User: The target is a glyoxalase from Actinomycetes.

Target sequence: MRLHHIQISMPCGQEAEARRFYAEALGLQEVEKPPSLSGRGGCWFRAYDGDVITAEIHLGVEDPFAAAKKAHPGLVCGTTEELVSVAWRIERNGYDVSWVERDTFEGYARFHARDGFGNRVEVMTPRTETAEELSR

Starting minibinder sequence: NKEREELKEILEELIKELEELIEAAKGDEKRKNMYELLLELAKRMLKSPPSAKLMERIIKLAAPIGEDSPDKEKFRKAIDKALKAVRKVKKRSQ

Modelled complex:
Amino acid sequence: MRLHHIQISMPCGQEAEARRFYAEALGLQEVEKPPSLSGRGGCWFRAYDGDVITAEIHLGVEDPFAAAKKAHPGLVCGTTEELVSVAWRIERNGYDVSWVERDTFEGYARFHARDGFGNRVEVMTPRTETAEELSR
Amino acid sequence: NKEREELKEILEELIKELEELIEAAKGDEKRKNMYELLLELAKRMLKSPPSAKLMERIIKLAAPIGEDSPDKEKFRKAIDKALKAVRKVKKRSQ
């Protein structure tokens, strides 16, 4: 069993804002929803490694909207420079990035960001010592 | 071998500039956190053969941040020299 996707809530009619964060800032690729679901609003985003889908996030409309208090996706990127590059791009696009928990997850460096709706997203990479030991 | 030694010397200079950026970023925790991760990576690159792509990415990420350097003209010259050298290595490995 593997994770196929995670659903995150969004306000009705805010697809352009979702694209600004998840595609433009975070760097995920938007994908077309199946025709059977096209009338529900929201938008879908994927991460890839080559041709392989490695993560999929579904933004779905919820009314009334409230951002989750604790629930959030955690995404892994492959390298430290990718982690910094994504954080920099998120901040350049006007979104908040928090490094408060950078070192609190053993074996990883990480940041948390918030989308335009207040949803939290975590992005992390293996620390070099642990990753180098495993990749020998 | 001469190019590898040149890249190593440029990487050592970049590490010194990153250390200066970290000191200058005192009180700016977001910048400090990013510079510290780049410094950690640059130090590991000294211990292992650097990827020309990776060195170019680090240098490009450091470039706009280095405008906070005490001597930003010196920093710009170091960045330009580093990019030129790394791009030569990148061409040969393609």

Every structure and binding effect discussed here is computed, not measured.

Characterise the effect of the binder substitution p.Glu36Lys on binding to the target.

Model: Strongly unfavourable: predicted binding suffers greatly. Glu36, in the binder's second helix, forms a salt bridge with target Arg102. Lysine would put a positive charge beside that arginine, so repulsion is a likely cause, though the candidate has no reliable bound structure to inspect. The starting design remains the template, the best design so far on which each candidate is built.

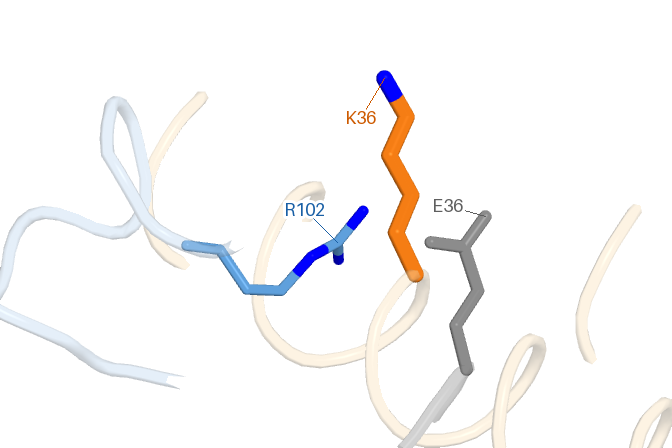
Close-up of p.Glu36Lys beside target Arg102, with the old side chain gray, the new one orange and the target blue. Each close-up shows one of several predicted models, with close polar atoms joined by dashes; only those that persist from model to model count as bonds in the text.

User: Quick sanity check on p.Leu38Val: gain, loss, or wash?

Model: A large predicted loss. Leu38, also in the binder's second helix, rests against target Val84. Valine is shorter and less suited to helices, so it may fail to fill that space. The candidate cannot be placed on the target with confidence, and the template keeps leucine.

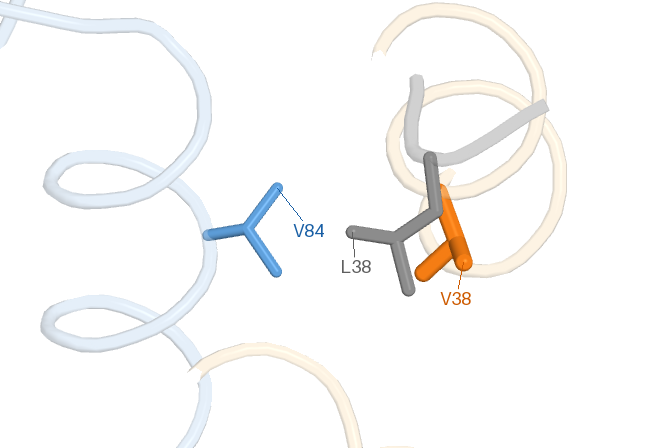
The p.Leu38Val substitution beside target Val84.

User: True or false: relative to the template, p.Arg57Tyr would favour binding.

Model: False; it is predicted to disfavour binding heavily. Arg57, in the binder's third helix, lies against target Glu81 and forms a salt bridge with it. Tyrosine cannot supply the positive charge, which may be why no convincing complex emerges. Arginine stays.

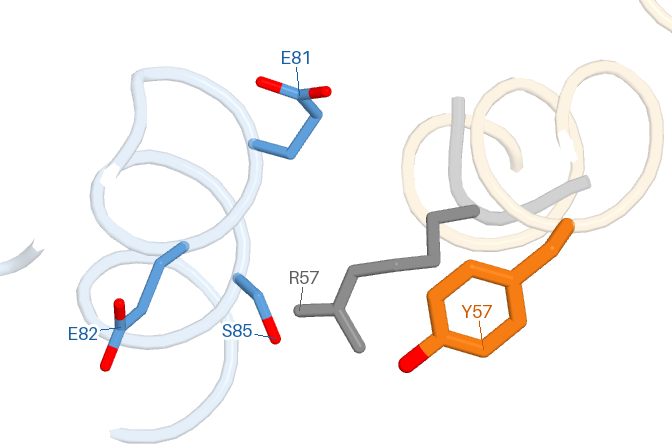
The p.Arg57Tyr substitution with target Glu81, Glu82 and Ser85.

User: I wonder how p.Ser51Asn affects the binder's recognition of the target.

Model: Predicted recognition improves greatly. Ser51 sits in a binder loop and makes no lasting contact. Asparagine nestles against target Leu134, Ser135 and Arg136, hydrogen bonding to the backbone of Leu134 and Arg136. Its longer side chain can both donate and accept hydrogen bonds, which probably helps it hold the target's tail. Binder Arg44 also gains hydrogen bonds to target Thr80 and the Arg127 backbone. This candidate becomes the template.

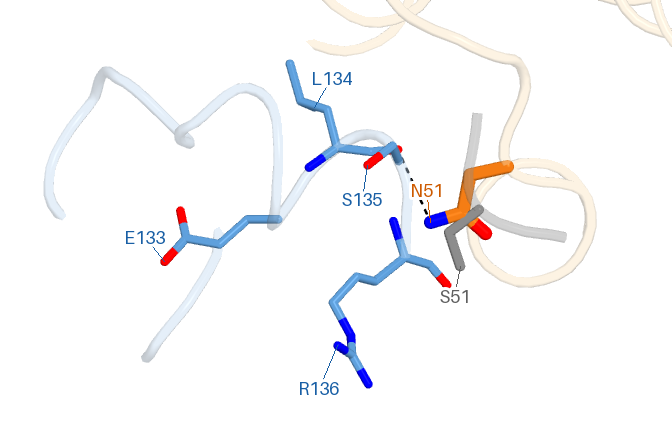
The p.Ser51Asn substitution with target Glu133, Leu134, Ser135 and Arg136.

User: Explain what p.Leu37Asp does to binding.

Model: It severely impairs predicted binding. Leu37, in the binder's second helix, sits among target Thr80, Val84, Trp99 and Arg102. Aspartate would bury a charge against a largely nonpolar surface, a plausible reason why no dependable binding mode is found. The template retains leucine.

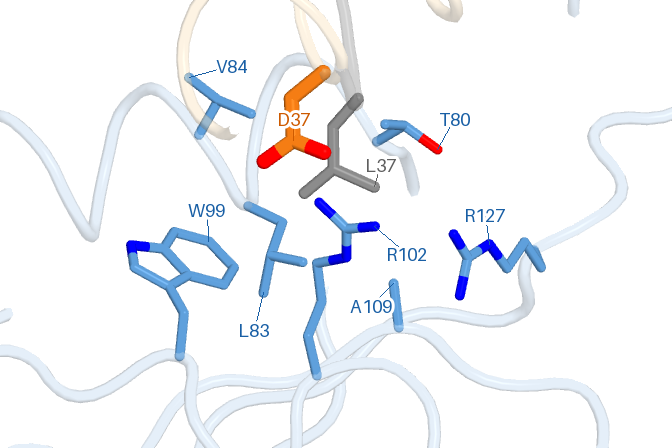
The p.Leu37Asp candidate laid onto the earlier design's pose, with target Thr80, Val84, Trp99, Arg102 and Ala109.

User: How would you characterise the effect of p.Glu17Leu?

Model: Favourable: modelled binding improves. Position 17 lies in the binder's first helix, and neither side chain touches the target consistently, so the contacts do not explain the gain. Leu17 joins Asn51 in the template.

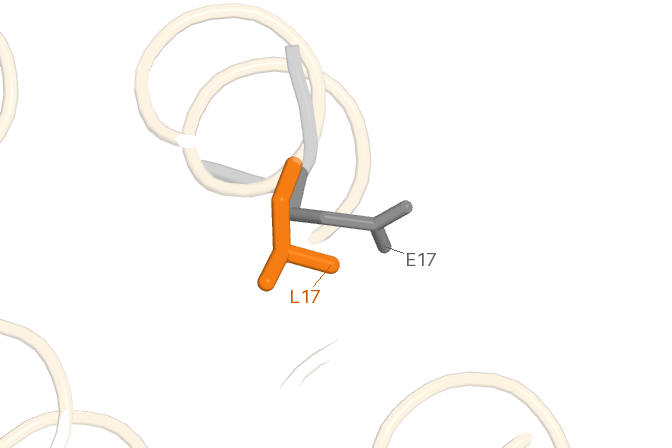
The p.Glu17Leu substitution, with no target residue close enough to draw.

User: Take p.Asn33His and p.Leu61Ile together: gain, loss, or wash?

Model: A predicted loss. In the binder's second helix, histidine preserves Asn33's packing against target Trp99 and Arg102 and its hydrogen bonds to Arg102. In the third helix, Leu61 touches target Val84, Ser85 and Trp88, whereas isoleucine trades Trp88 for Glu81. Binder Leu37, Leu41 and Arg44 also let go of target Thr80, although new contacts appear elsewhere. Losing Trp88 may matter, but neither substitution can be blamed alone. Neither is kept.

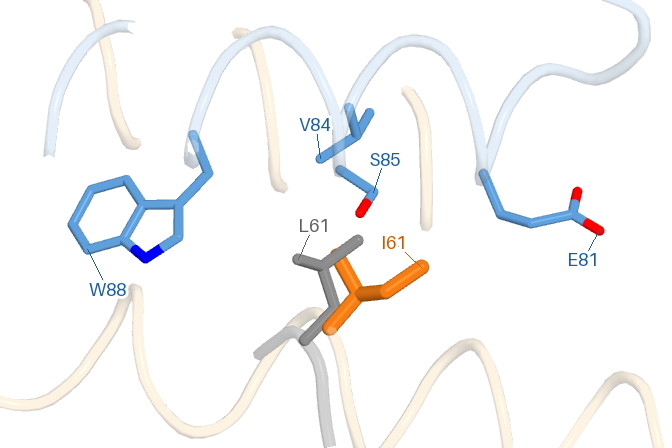
The p.Leu61Ile substitution with target Glu81, Val84, Ser85 and Trp88.

User: True or false: p.Asp80Glu in the binder would favour binding.

Model: False; binding is expected to be essentially unaffected. This position in the binder's fourth helix has no stable contact with the target as either residue, and the charge is conserved. The template keeps aspartate.

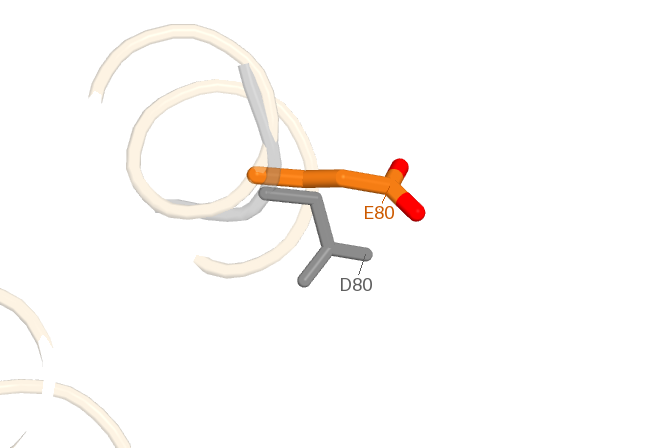
The p.Asp80Glu substitution, with no target residue near enough to show.

User: Help me understand how p.Ser48Ala with p.Pro64Ala affects recognition.

Model: Recognition is predicted to improve. Ser48, in a binder loop, only grazes target Leu134, while alanine settles against it. In the third helix, Ala64 keeps proline's packing against target Trp88 and adds a backbone hydrogen bond to it. Binder Asp68 gains a salt bridge with target Arg92, while binder Arg31 and Leu37 lose touch with target Trp88 and Thr80, respectively. A better nonpolar match at 48 and a more regular helix at 64 could each contribute, but their effects cannot be separated. Both enter the template.

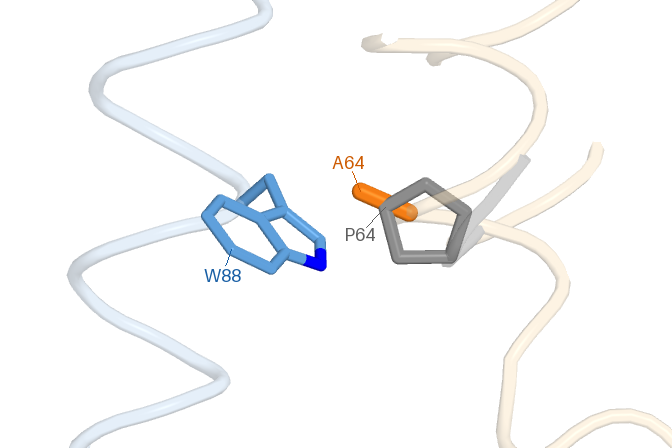
The p.Pro64Ala substitution beside target Trp88.

User: Explain what p.Leu37Pro and p.Ala64Val together do to binding.

Model: They impair computed binding. Binder Leu37 touches target Val84, Trp99, Arg102 and Ala109, while proline reaches only Val84 and may distort the helix. Binder Val64 still leans on target Trp88 but loses the backbone hydrogen bond. Among other shifts, the salt bridge from binder Lys30 to target Asp96 disappears. Either substitution could be responsible, and the template takes neither.

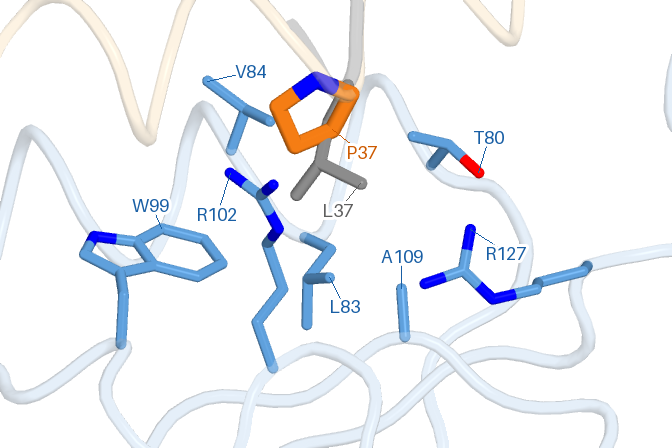
The p.Leu37Pro substitution with target Val84, Trp99, Arg102 and Ala109.

User: Characterise the effect of p.Leu61Lys.

Model: Unfavourable: predicted binding suffers. Lysine maintains leucine's contacts with target Val84 and Ser85 but loses Trp88, as isoleucine does in the earlier pair. This suggests that reaching the tryptophan matters, and a charge beside this nonpolar patch may add to the cost. Leu61 stays.

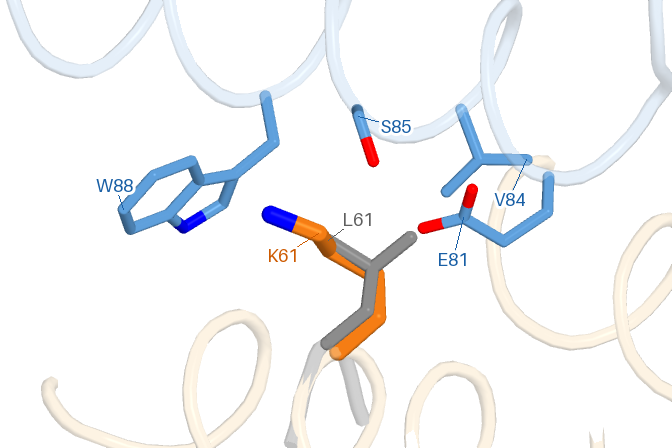
The p.Leu61Lys substitution with target Glu81, Val84, Ser85 and Trp88.

User: Quick check on p.Met34Asn plus p.Glu36Asp: gain, loss, or wash?

Model: A loss, by prediction. Met34, in the binder's second helix, spans target Val84, Trp88 and Trp99, while the shorter, polar asparagine meets only Val84. Binder Asp36 keeps its negative charge but loses the salt bridge to target Arg102, presumably for lack of reach. Binder Asn33 also loses its packing and backbone hydrogen bond with that arginine. The cost cannot be divided between the substitutions, and both are dropped.

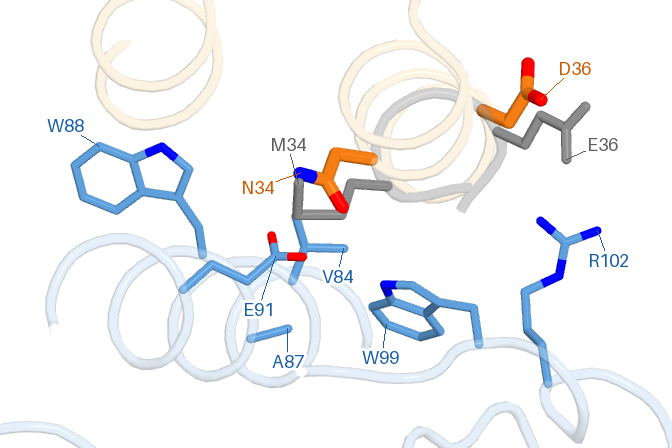
The p.Met34Asn and p.Glu36Asp substitutions with target Val84, Trp88, Trp99 and Arg102.

User: True or false: p.Leu41Tyr with p.Asp68Glu would favour binding over the template.

Model: False; predicted binding is about the same. Leu41, in the binder's second helix, touches target Thr80 and Glu81, and tyrosine extends that to Thr79, Glu129 and Leu134. At binder loop position 68, glutamate loses aspartate's salt bridge with target Arg92. The changes may cancel, or each may matter little. The template is unchanged.

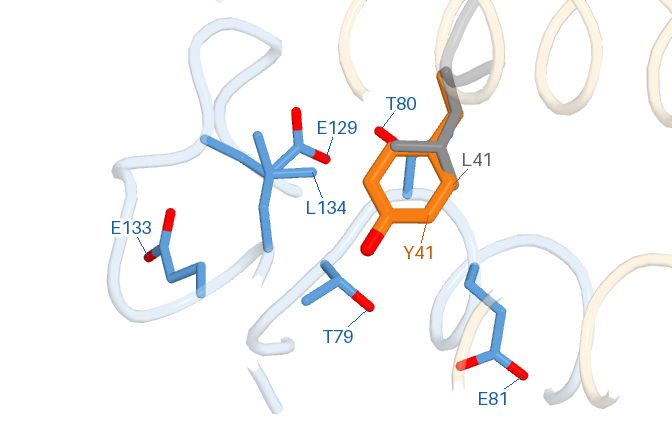
The p.Leu41Tyr substitution with target Thr79, Thr80, Glu81, Glu129 and Leu134.

User: I wonder what p.Glu40Tyr means for recognition.

Model: Modelled recognition suffers. Glu40, in the binder's second helix, forms a salt bridge with target Arg127. Tyrosine instead spreads across target Thr80, Arg127, Glu129, Thr130, Ala131 and Leu134. Meanwhile binder Leu37 leaves target Ala109, and binder Arg44 and Arg57 lose hydrogen bonds to target Thr80 and the Arg136 backbone, respectively. The broader packing apparently cannot repay those losses, and glutamate stays.

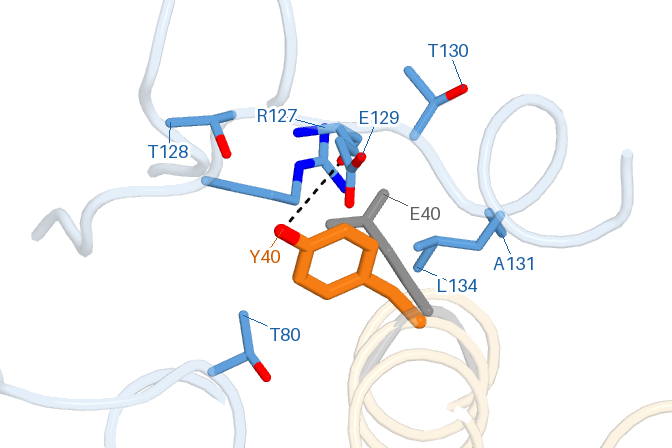
The p.Glu40Tyr substitution, with the old binder laid onto the new pose, near target Thr80, Arg127, Glu129 and Leu134.

User: Explain what p.Arg44Asn does to binding.

Model: It leaves predicted binding roughly unchanged. Arg44, in the binder's second helix, hydrogen bonds to target Thr80 and the Arg127 backbone and forms a salt bridge with Glu129. Asparagine offers only a hydrogen bond to Glu129, and binder Asp68 loses its pairing with target Arg92. The contacts do not explain why this costs so little. The template keeps arginine.

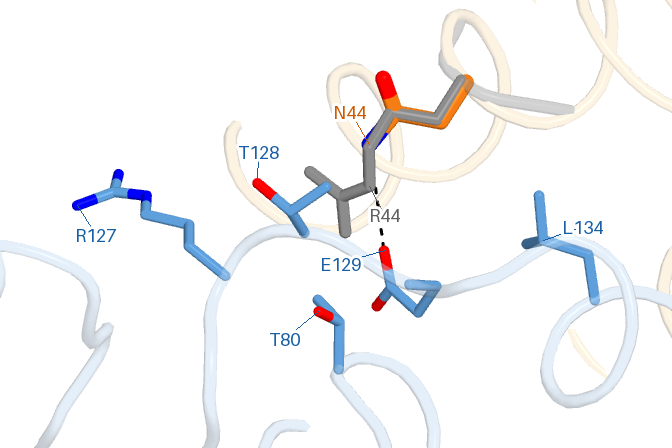
The p.Arg44Asn substitution with target Thr80, Arg127 and Glu129.

User: Characterise the effect of p.Ile65Leu.

Model: Neutral: computed binding is essentially unaltered. Ile65, in the binder's third helix, rests on target Trp88. Leucine holds that contact and adds target Val84, while other shifts include binder Met34 slipping off Trp88. The similar hydrophobic side chains seem to redistribute packing without improving it. Isoleucine stays.

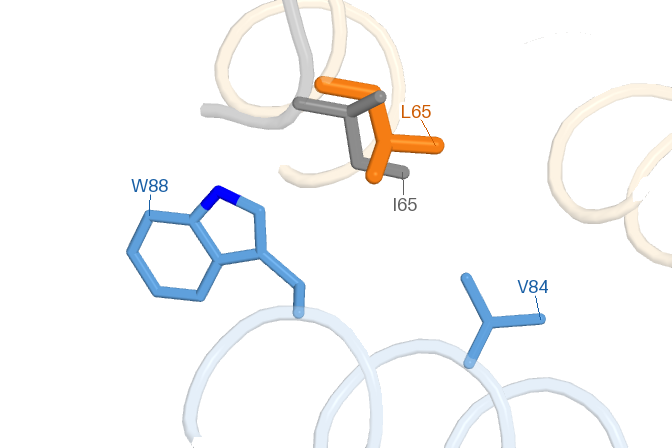
The p.Ile65Leu substitution with target Val84 and Trp88.

User: And p.Leu37Phe with p.Ile65Thr: gain, loss, or wash?

Model: A large predicted loss. Binder Leu37 fits among target Val84, Trp99, Arg102 and Ala109, and binder Ile65 covers target Trp88. Phenylalanine may crowd the first site, and threonine offers less nonpolar surface to the second. With both changed and no trustworthy model of the complex, the cause remains uncertain. Neither is carried forward.

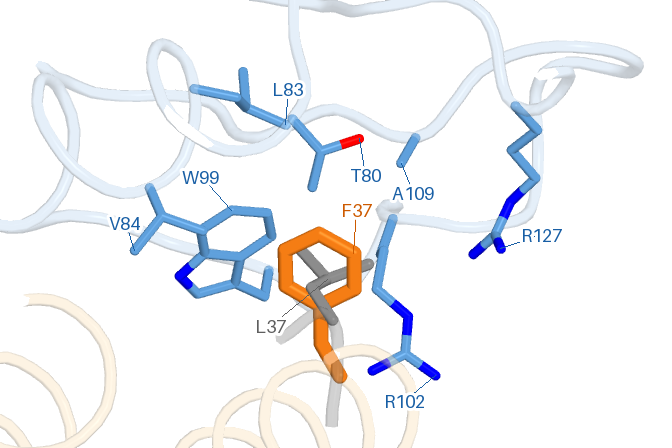
The p.Leu37Phe substitution with target Val84, Trp99, Arg102 and Ala109.

User: True or false: relative to the template, p.Ala64Lys would favour binding.

Model: False; predicted binding hardly moves. Lysine preserves alanine's packing and backbone hydrogen bond with target Trp88, perhaps leaving its charged tip in solvent. Binder Ile65 loses contact with Trp88, and binder Asp68 with target Arg92, at no evident net cost. The template keeps alanine.

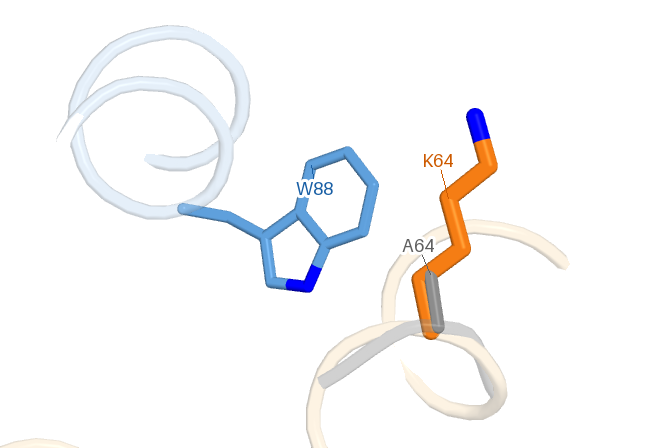
The p.Ala64Lys substitution beside target Trp88.

User: Which design is best overall?

Model: The template carrying p.Glu17Leu, p.Ser48Ala, p.Ser51Asn and p.Pro64Ala. Its predicted binding is far better than the starting design's, and its interface is modelled with confidence.

Final sequence: NKEREELKEILEELIKLLEELIEAAKGDEKRKNMYELLLELAKRMLKAPPNAKLMERIIKLAAAIGEDSPDKEKFRKAIDKALKAVRKVKKRSQ

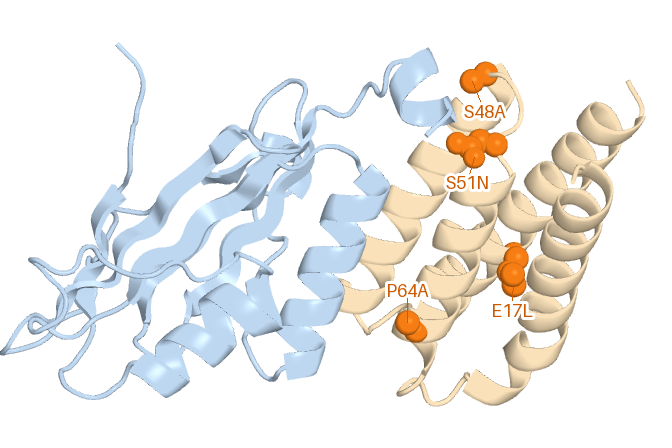
The whole final complex, with the target pale blue, the binder pale orange and the side chains that differ from the start as orange spheres.

User: What does this target want from a binder?

Model: The predictions favour a fitted hydrophobic face over target Val84, Trp88 and Trp99, supplied by binder Met34, Leu37, Leu38, Leu61 and either isoleucine or leucine at 65. Single substitutions argue against aspartate at 37, valine at 38 and lysine at 61. Proline or phenylalanine at 37 and asparagine at 34 also look risky, though that evidence comes from paired substitutions.

Around that face, they favour long, complementary charged side chains: binder Glu36 for target Arg102, binder Glu40 for target Arg127, and binder Arg57 for target Glu81. Avoid reversing the first charge or trading the others for tyrosine, even where the ring touches more surface. The salt bridges from binder Arg44 and Asp68 appear more dispensable.

The predictions also favour asparagine at binder position 51, hydrogen bonding to the backbone of the target's tail. Alanines at 48 and 64, beside target Leu134 and Trp88, help as a pair, although 64 also tolerates lysine. Binder Leu17 is favoured too, for reasons the interface does not reveal.